The target is a GNAT family N-acetyltransferase.

Target sequence: MNPVWSCLPFAELGVDALYDCLALRDAVFVVEQDSVYGDVDGLDRVALHLLGRNAAGELVAYARLLPPGSKRTGEVAIGRVVVAPAARGSGLGKALLAEAVACARARWPGVPLWLSAQVDKLGLYTRFGFVAEGEAYDDGGILHRDMRAPA

Starting minibinder sequence: GREEKKRRYEEIAERAKRVSDRAIREGFAVIENEEDLEVAKVLLKLLEFYVSFVGEKVADLIKEGFNSEFFEKMHNILKEAVKRLKEKVKKLS

Predicted starting complex, target first:
Amino acid sequence: MNPVWSCLPFAELGVDALYDCLALRDAVFVVEQDSVYGDVDGLDRVALHLLGRNAAGELVAYARLLPPGSKRTGEVAIGRVVVAPAARGSGLGKALLAEAVACARARWPGVPLWLSAQVDKLGLYTRFGFVAEGEAYDDGGILHRDMRAPA
Amino acid sequence: GREEKKRRYEEIAERAKRVSDRAIREGFAVIENEEDLEVAKVLLKLLEFYVSFVGEKVADLIKEGFNSEFFEKMHNILKEAVKRLKEKVKKLS
Repeated sequence: MNPVWSCLPFAELGVDALYDCLALRDAVFVVEQDSVYGDVDGLDRVALHLLGRNAAGELVAYARLLPPGSKRTGEVAIGRVVVAPAARGSGLGKALLAEAVACARARWPGVPLWLSAQVDKLGLYTRFGFVAEGEAYDDGGILHRDMRAPA
Repeated sequence: GREEKKRRYEEIAERAKRVSDRAIREGFAVIENEEDLEVAKVLLKLLEFYVSFVGEKVADLIKEGFNSEFFEKMHNILKEAVKRLKEKVKKLS
């Protein structure tokens, strides 16, 4: 699968794309992970939204990129990383992360990247220069560690 | 089996109990403070889905004779949030 990628600020999404992004996040974080309330947090308006669409125009991959000064003081926060269940197993997760890093680097040159990784998924991020830092912590019943990639 | 289904619901409830206070505080505050009508309409659709999603779990728990109290409480909280957001959408209209 070779998606068409777009990296858009909130103002350029339009409500249809916003709905697609939130529905995909919901399908994974709420439905699959049974996290009833847990997705909309007030940061979507300041974010870049990375969308991966297949040839049929369906949203199959998504990540949210938050500017420094929002979730992290001096780092771009990459989060809400999700691949549609039907599109998994095709290398799309690595492609999504590559695009997220590229988009973040282009928009905020010279700014380090940060994310909170599930401890059993650290290996996905190390190939993109992320290094785990600090101790593991519980987030929603799953252990996480901070990971940082230098500028 | 029935015992494995019961255990799965118990695991879901335990995880949700830890997350639900955080989600209530963060999610409902964002939703109730929304001032853009079209965004509020999108959020209303999401909340209505959550009501249905949790409601199906309540119905299944009752059908199986399992303890449904936590999910009933969550379902009622979500229904009240939908009511409040519908009122907000009317005010923004």

All structures and binding outcomes here are computed predictions, not measurements.

Q: I need a binder at least as good as the template, meaning the best design so far. Is the G27A variant predicted to clear that bar?

A: Yes, it roughly matches it. In helix 1 of the binder, glycine only grazes target V40, and alanine does the same. The added methyl group seems to fit without contributing, and the starting design remains the template.

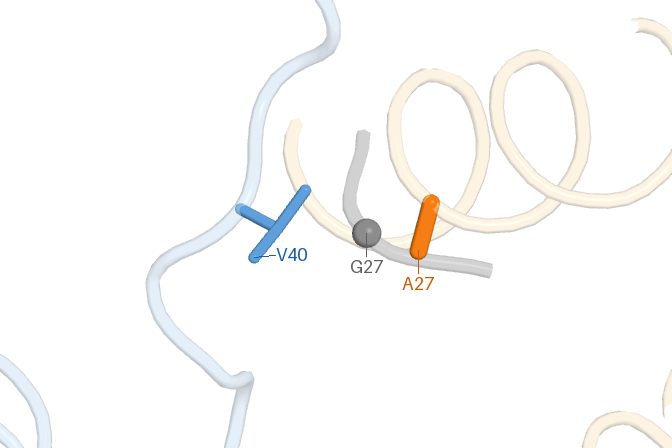
G27A beside target V40, with the old side chain in gray, the new one in orange and target residues in blue. In every panel, a dashed line is a polar contact in that particular model; a bond that most other predictions lack is treated as absent in the text.

Q: If we swap in S20L, does the modelled binder hold onto the target any differently?

A: Yes, it loses much of its hold. S20, in helix 1, has no consistent target contact, yet with leucine there the binder cannot be placed reliably. The larger side chain may need room that the interface does not offer.

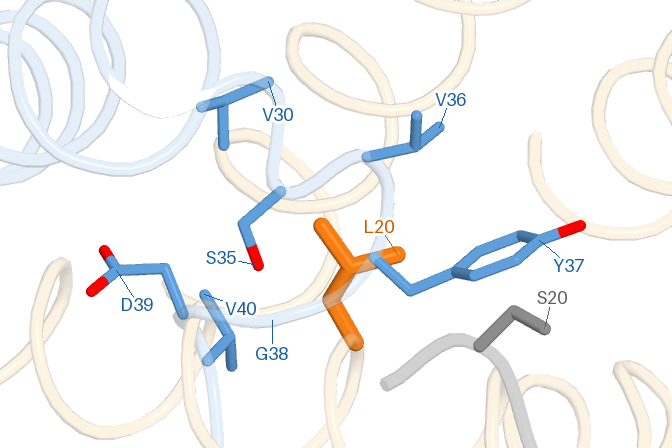
S20L overlaid on the template's pose, near target V30 and S35 through V40.

Q: Is predicted binding lost with R15E?

A: Yes, it declines sharply. R15, in helix 1, hydrogen-bonds to the backbone of target Q33, while the variant has no dependable bound structure. Glutamate cannot donate that bond and may be repelled by target E32 and D34.

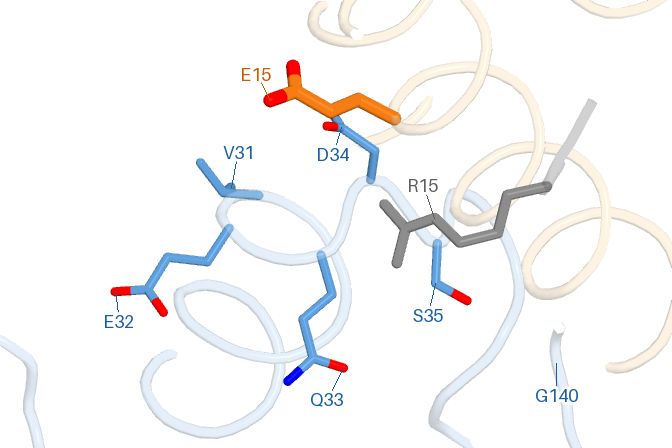
R15E overlaid on the template's pose, near target V31 through S35 and G140.

Q: Is predicted binding preserved in the E34K+F53W variant?

A: No, it is greatly reduced. In the template, loop residue E34 forms a salt bridge with target R45, and F53 in helix 2 rests against target V30 and V31. The variant's placement is uncertain. Charge repulsion or the bulkier ring could be responsible, but this step cannot separate them.

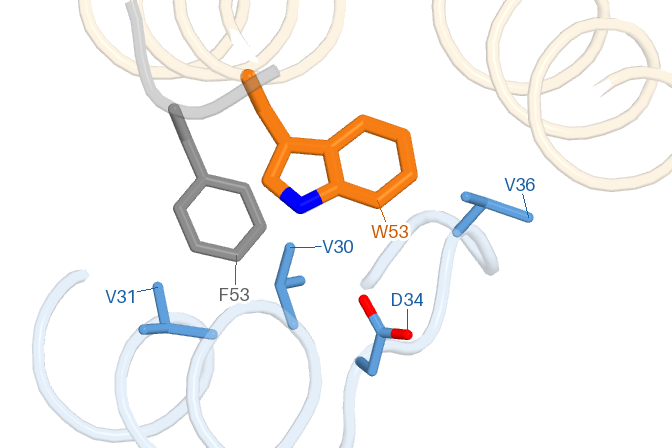
F53W with target V30, V31, D34 and V36.

Q: Does L47F reduce the binder's predicted affinity?

A: No, it raises it substantially. L47, in helix 2, makes no lasting contact with the target, whereas phenylalanine reaches target V40. Binder E38 also gains contact with target V15. The longer, flat side chain probably covers hydrophobic surface that leucine cannot reach. L47F joins the template.

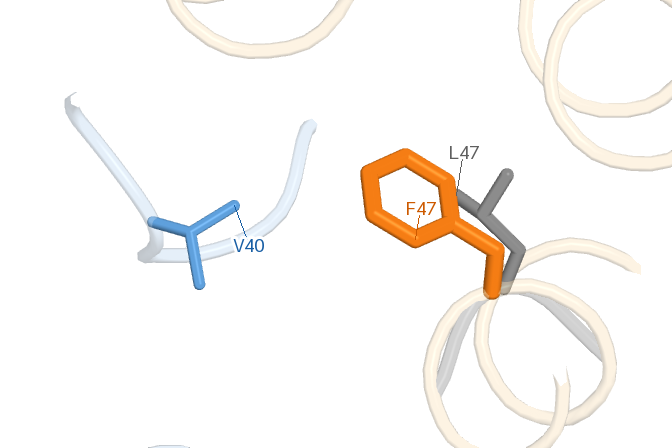
L47F with target V40.

Q: Is the V30N variant expected to be at least as good as the template?

A: No, it falls far short. Binder V30, in helix 1, lies against target V40, and with asparagine no convincing complex forms in the prediction. A polar amide is probably a poor partner for that nonpolar side chain.

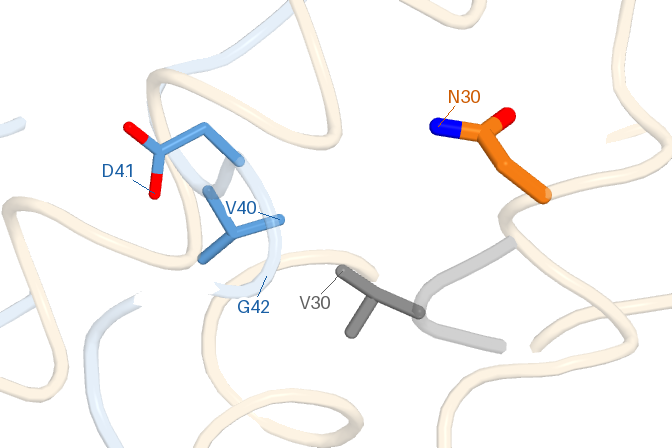
V30N overlaid on the template's pose, near target V40, D41 and G42.

Q: If we swap in L46Y, does the predicted hold on the target change?

A: Yes, it weakens. L46, in helix 2, touches target L22. Tyrosine keeps that contact, reaches target D26 and V40, and hydrogen-bonds to the backbone of target D39. However, binder Y50 loses its hydrogen bond and packing with target D26. The new ring seems to displace an interaction worth more than those it adds.

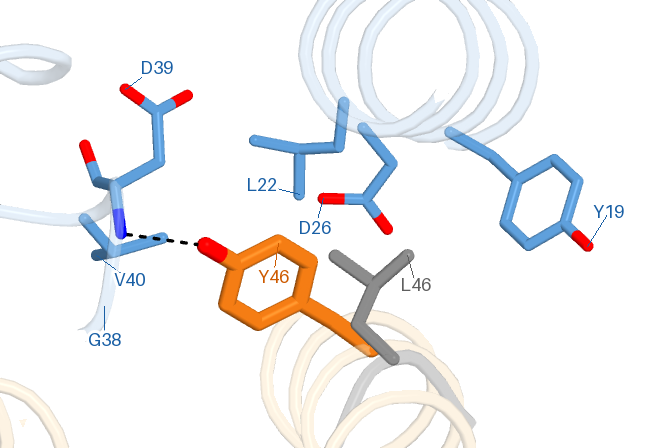
L46Y with target Y19, L22, D26, G38, D39 and V40.

Q: Is computed binding lost with E38M+L78S?

A: No, it stays about the same. E38, in helix 2, sits against target V15, which methionine only brushes. In helix 3, serine gives up the faint contact of L78 with target V36. These losses may be minor, or offset by gains such as a hydrogen bond from binder Y50 to the backbone of target D39. Neither edit is kept.

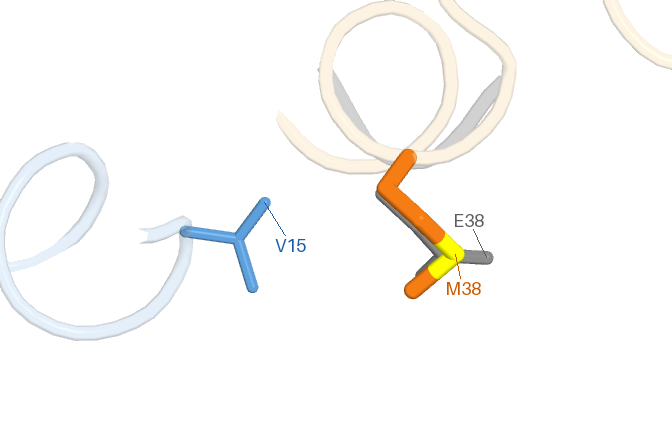
E38M with target V15.

Q: Is modelled binding preserved in the V30R+F71V variant?

A: No, it drops steeply, and the binder has no reliable position. In the template, V30 meets target V40, and F71 in helix 3 meets target V36. One edit puts charge into a hydrophobic contact and the other shrinks a packing side chain, so either could do the damage.

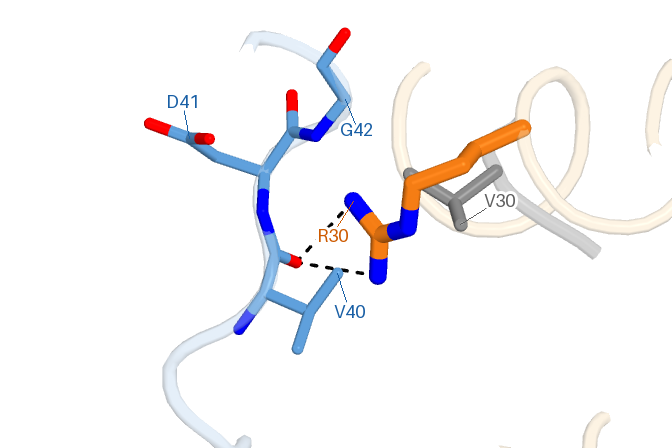
V30R with target V40, D41 and G42.

Q: Does Y50F reduce the binder's expected affinity?

A: Yes, severely. Y50, in helix 2, hydrogen-bonds to target D26 and nestles against target D26, V30 and G38. Phenylalanine lacks only the hydroxyl, yet the variant cannot be placed with confidence. This suggests that the hydrogen bond anchors the interface, in keeping with the L46Y step.

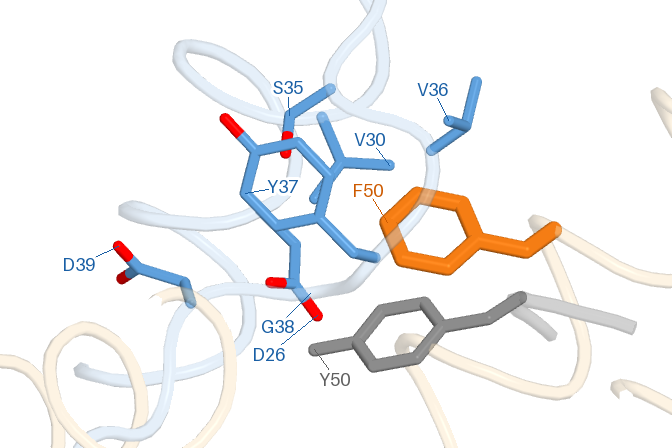
Y50F overlaid on the template's pose, near target D26, V30 and S35 through D39.

Q: Is the A59K variant predicted to measure up to the template?

A: Yes, it comes out about level. Neither alanine nor lysine at this helix 2 position keeps in contact with the target, which probably explains why the charge is tolerated. Small shifts in contacts elsewhere have no clear net effect, and the template is unchanged.

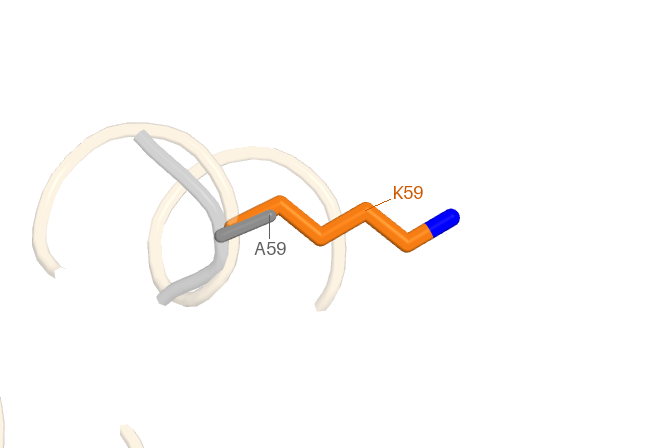
A59K, with no target residue close enough to be drawn.

Q: With V54M+M74Y swapped in, does the modelled binder hold on any differently?

A: Yes, it holds far less well. Position 54, in helix 2, touches target V36 both before and after. M74, in helix 3, covers target V36 and Y37, but tyrosine keeps only Y37, and binder F71 also loses V36. The larger side chains may upset the close fit around that valine, though neither edit can be blamed alone.

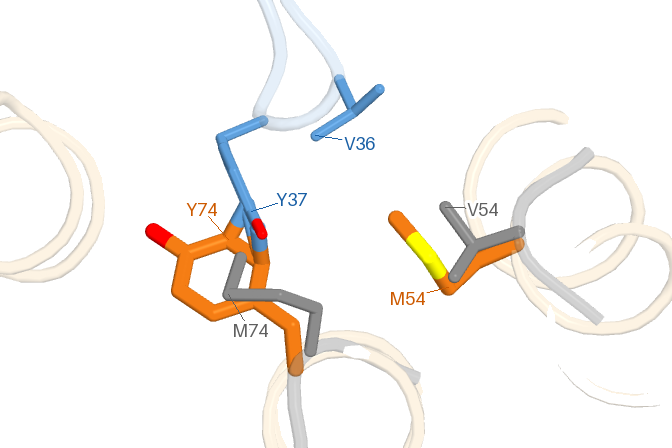
V54M+M74Y with target V36 and Y37.

Q: Is predicted binding lost with V30R+K57N?

A: Yes, it declines heavily, leaving no trustworthy bound structure. Arginine replaces the hydrophobic partner of target V40, and asparagine cannot form the salt bridge that K57, in helix 2, makes with target D34. Each variant that replaces binder V30 fares badly, which casts suspicion on V30R, but K57N may contribute too.

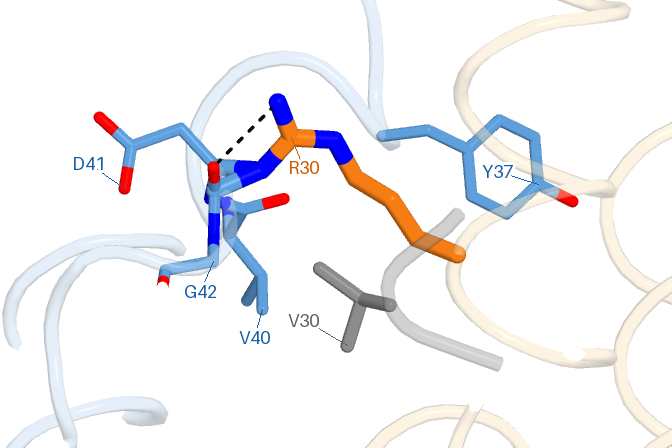
V30R with target Y37, V40, D41 and G42.

Q: Is computed binding preserved in the I12G variant?

A: No, it is much reduced. I12, in helix 1, presses against target D34, which glycine hardly reaches. Binder R8 loses its salt bridge to that aspartate as R15 gains one, and binder V19 loses contact with target Y37 as I24 gains it. Lost packing and a more flexible helix are both plausible causes.

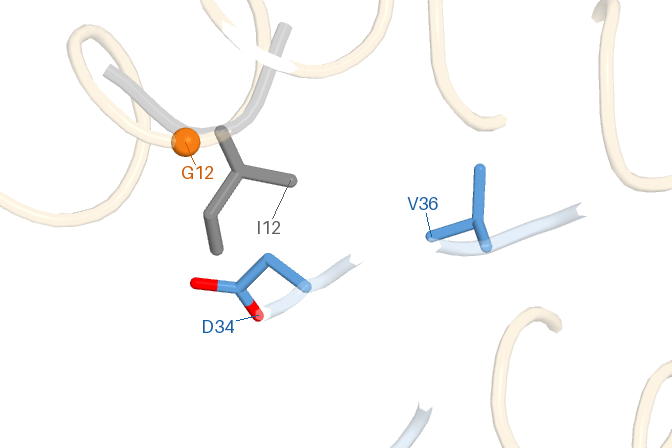
I12G with target D34 and V36.

Q: Does E26D+V42I reduce predicted affinity?

A: Yes, by a wide margin. E26, in helix 1, lies against target D41 despite their like charges, and the shorter aspartate only skims it. In helix 2, V42 contacts target Y19, and isoleucine adds target V15 and L18. Meanwhile, binder K45 loses target Y19 and binder R18 loses target G141. These changes do not readily explain so large a drop or show which edit causes it.

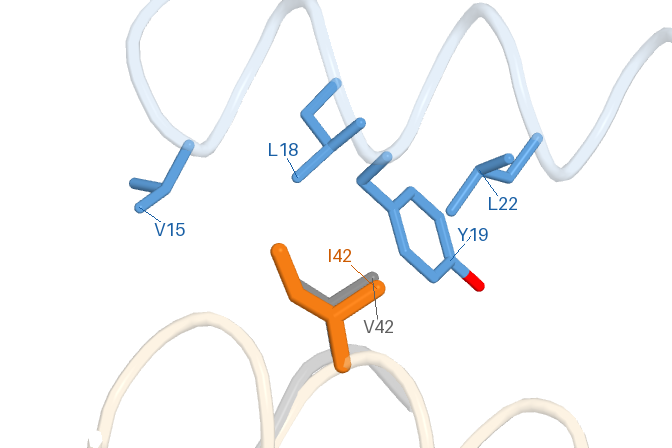
V42I with target V15, L18, Y19 and L22.

Q: Is R18K+L78H expected to clear the bar set by the template?

A: Yes, and it surpasses it. In helix 1, lysine keeps the salt bridge of R18 with target D138 but drops its contact with target G141. In helix 3, where leucine only grazes target V36, histidine hydrogen-bonds to that residue's backbone and leans on target Y37. Binder K57 also gains contact with V36. The histidine contacts are an appealing explanation, but neither edit is tested alone. Both join the template.

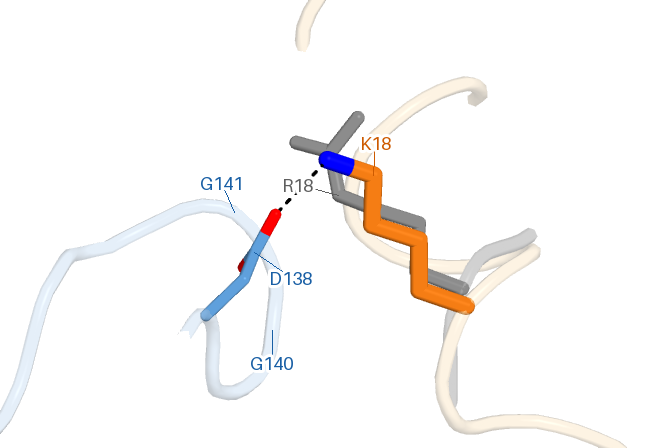
R18K with target D138, G140 and G141.

Q: If we swap in L46I, is the binder predicted to hold on any differently?

A: Yes, it holds on better. Isoleucine keeps leucine's contact with target L22 and adds target Y19. Binder V42 gains target V15 and L18 as E38 loses V15, and binder Y50 adds a hydrogen bond to the backbone of target D39. Unlike tyrosine, this compact, branched side chain seems to improve helix 2 packing without disturbing Y50. The edit is kept.

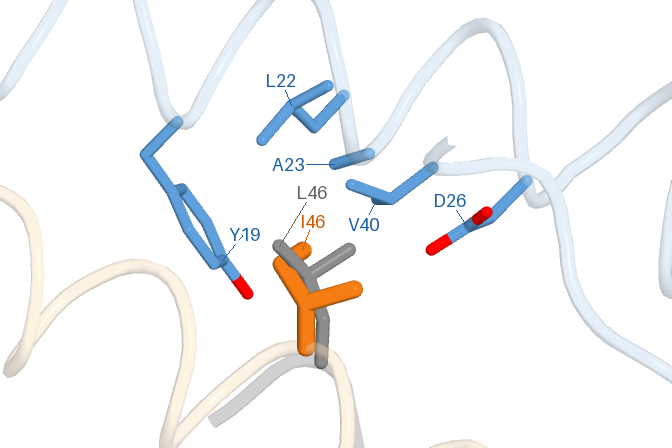
L46I with target Y19, L22, A23, D26 and V40.

The best design overall carries R18K+L46I+L47F+L78H and is predicted to bind far better than the start.

Final sequence: GREEKKRRYEEIAERAKKVSDRAIREGFAVIENEEDLEVAKVLLKIFEFYVSFVGEKVADLIKEGFNSEFFEKMHNIHKEAVKRLKEKVKKLS

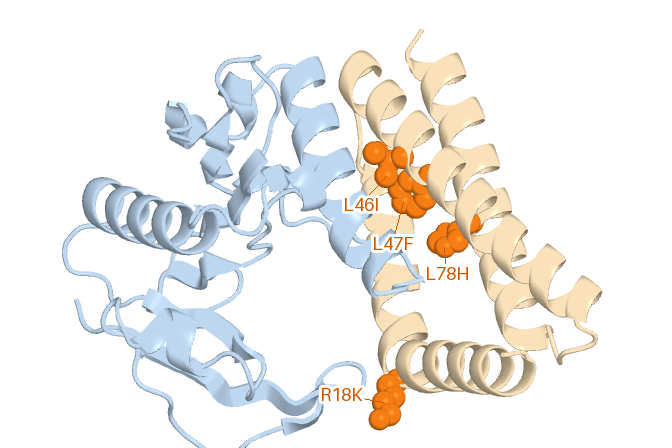
The final complex, with the target in pale blue, the binder in pale orange and side chains that differ from the start as orange spheres.

Against this target, the predictions favor closely fitted hydrophobic packing around a polar anchor. That anchor is binder Y50, whose hydroxyl bonds to target D26. Nearby, position 46 does best with isoleucine facing target Y19 and L22. Position 47 prefers phenylalanine to leucine, although its contact with target V40 is not a steady feature of the final model. Binder V30 against target V40 and binder I12 against target D34 are both worth keeping.

Around target V36 and Y37, the favored binder residues are V54, M74 and H78, the last tested only alongside K18. The best design also pairs opposite charges: binder R8 and K57 with target D34, binder K18 with target D138, and binder E34 with target R45. No step isolates the value of those bridges.

The predictions disfavor glutamate at binder position 15, leucine in place of the small S20, polar or charged residues at 30, glycine at 12, tyrosine at 46, enlarging 54 and 74 together, and removing the Y50 hydroxyl. Even a conservative pair such as E26D+V42I can be costly, so any added contact should be weighed against what its neighbors lose.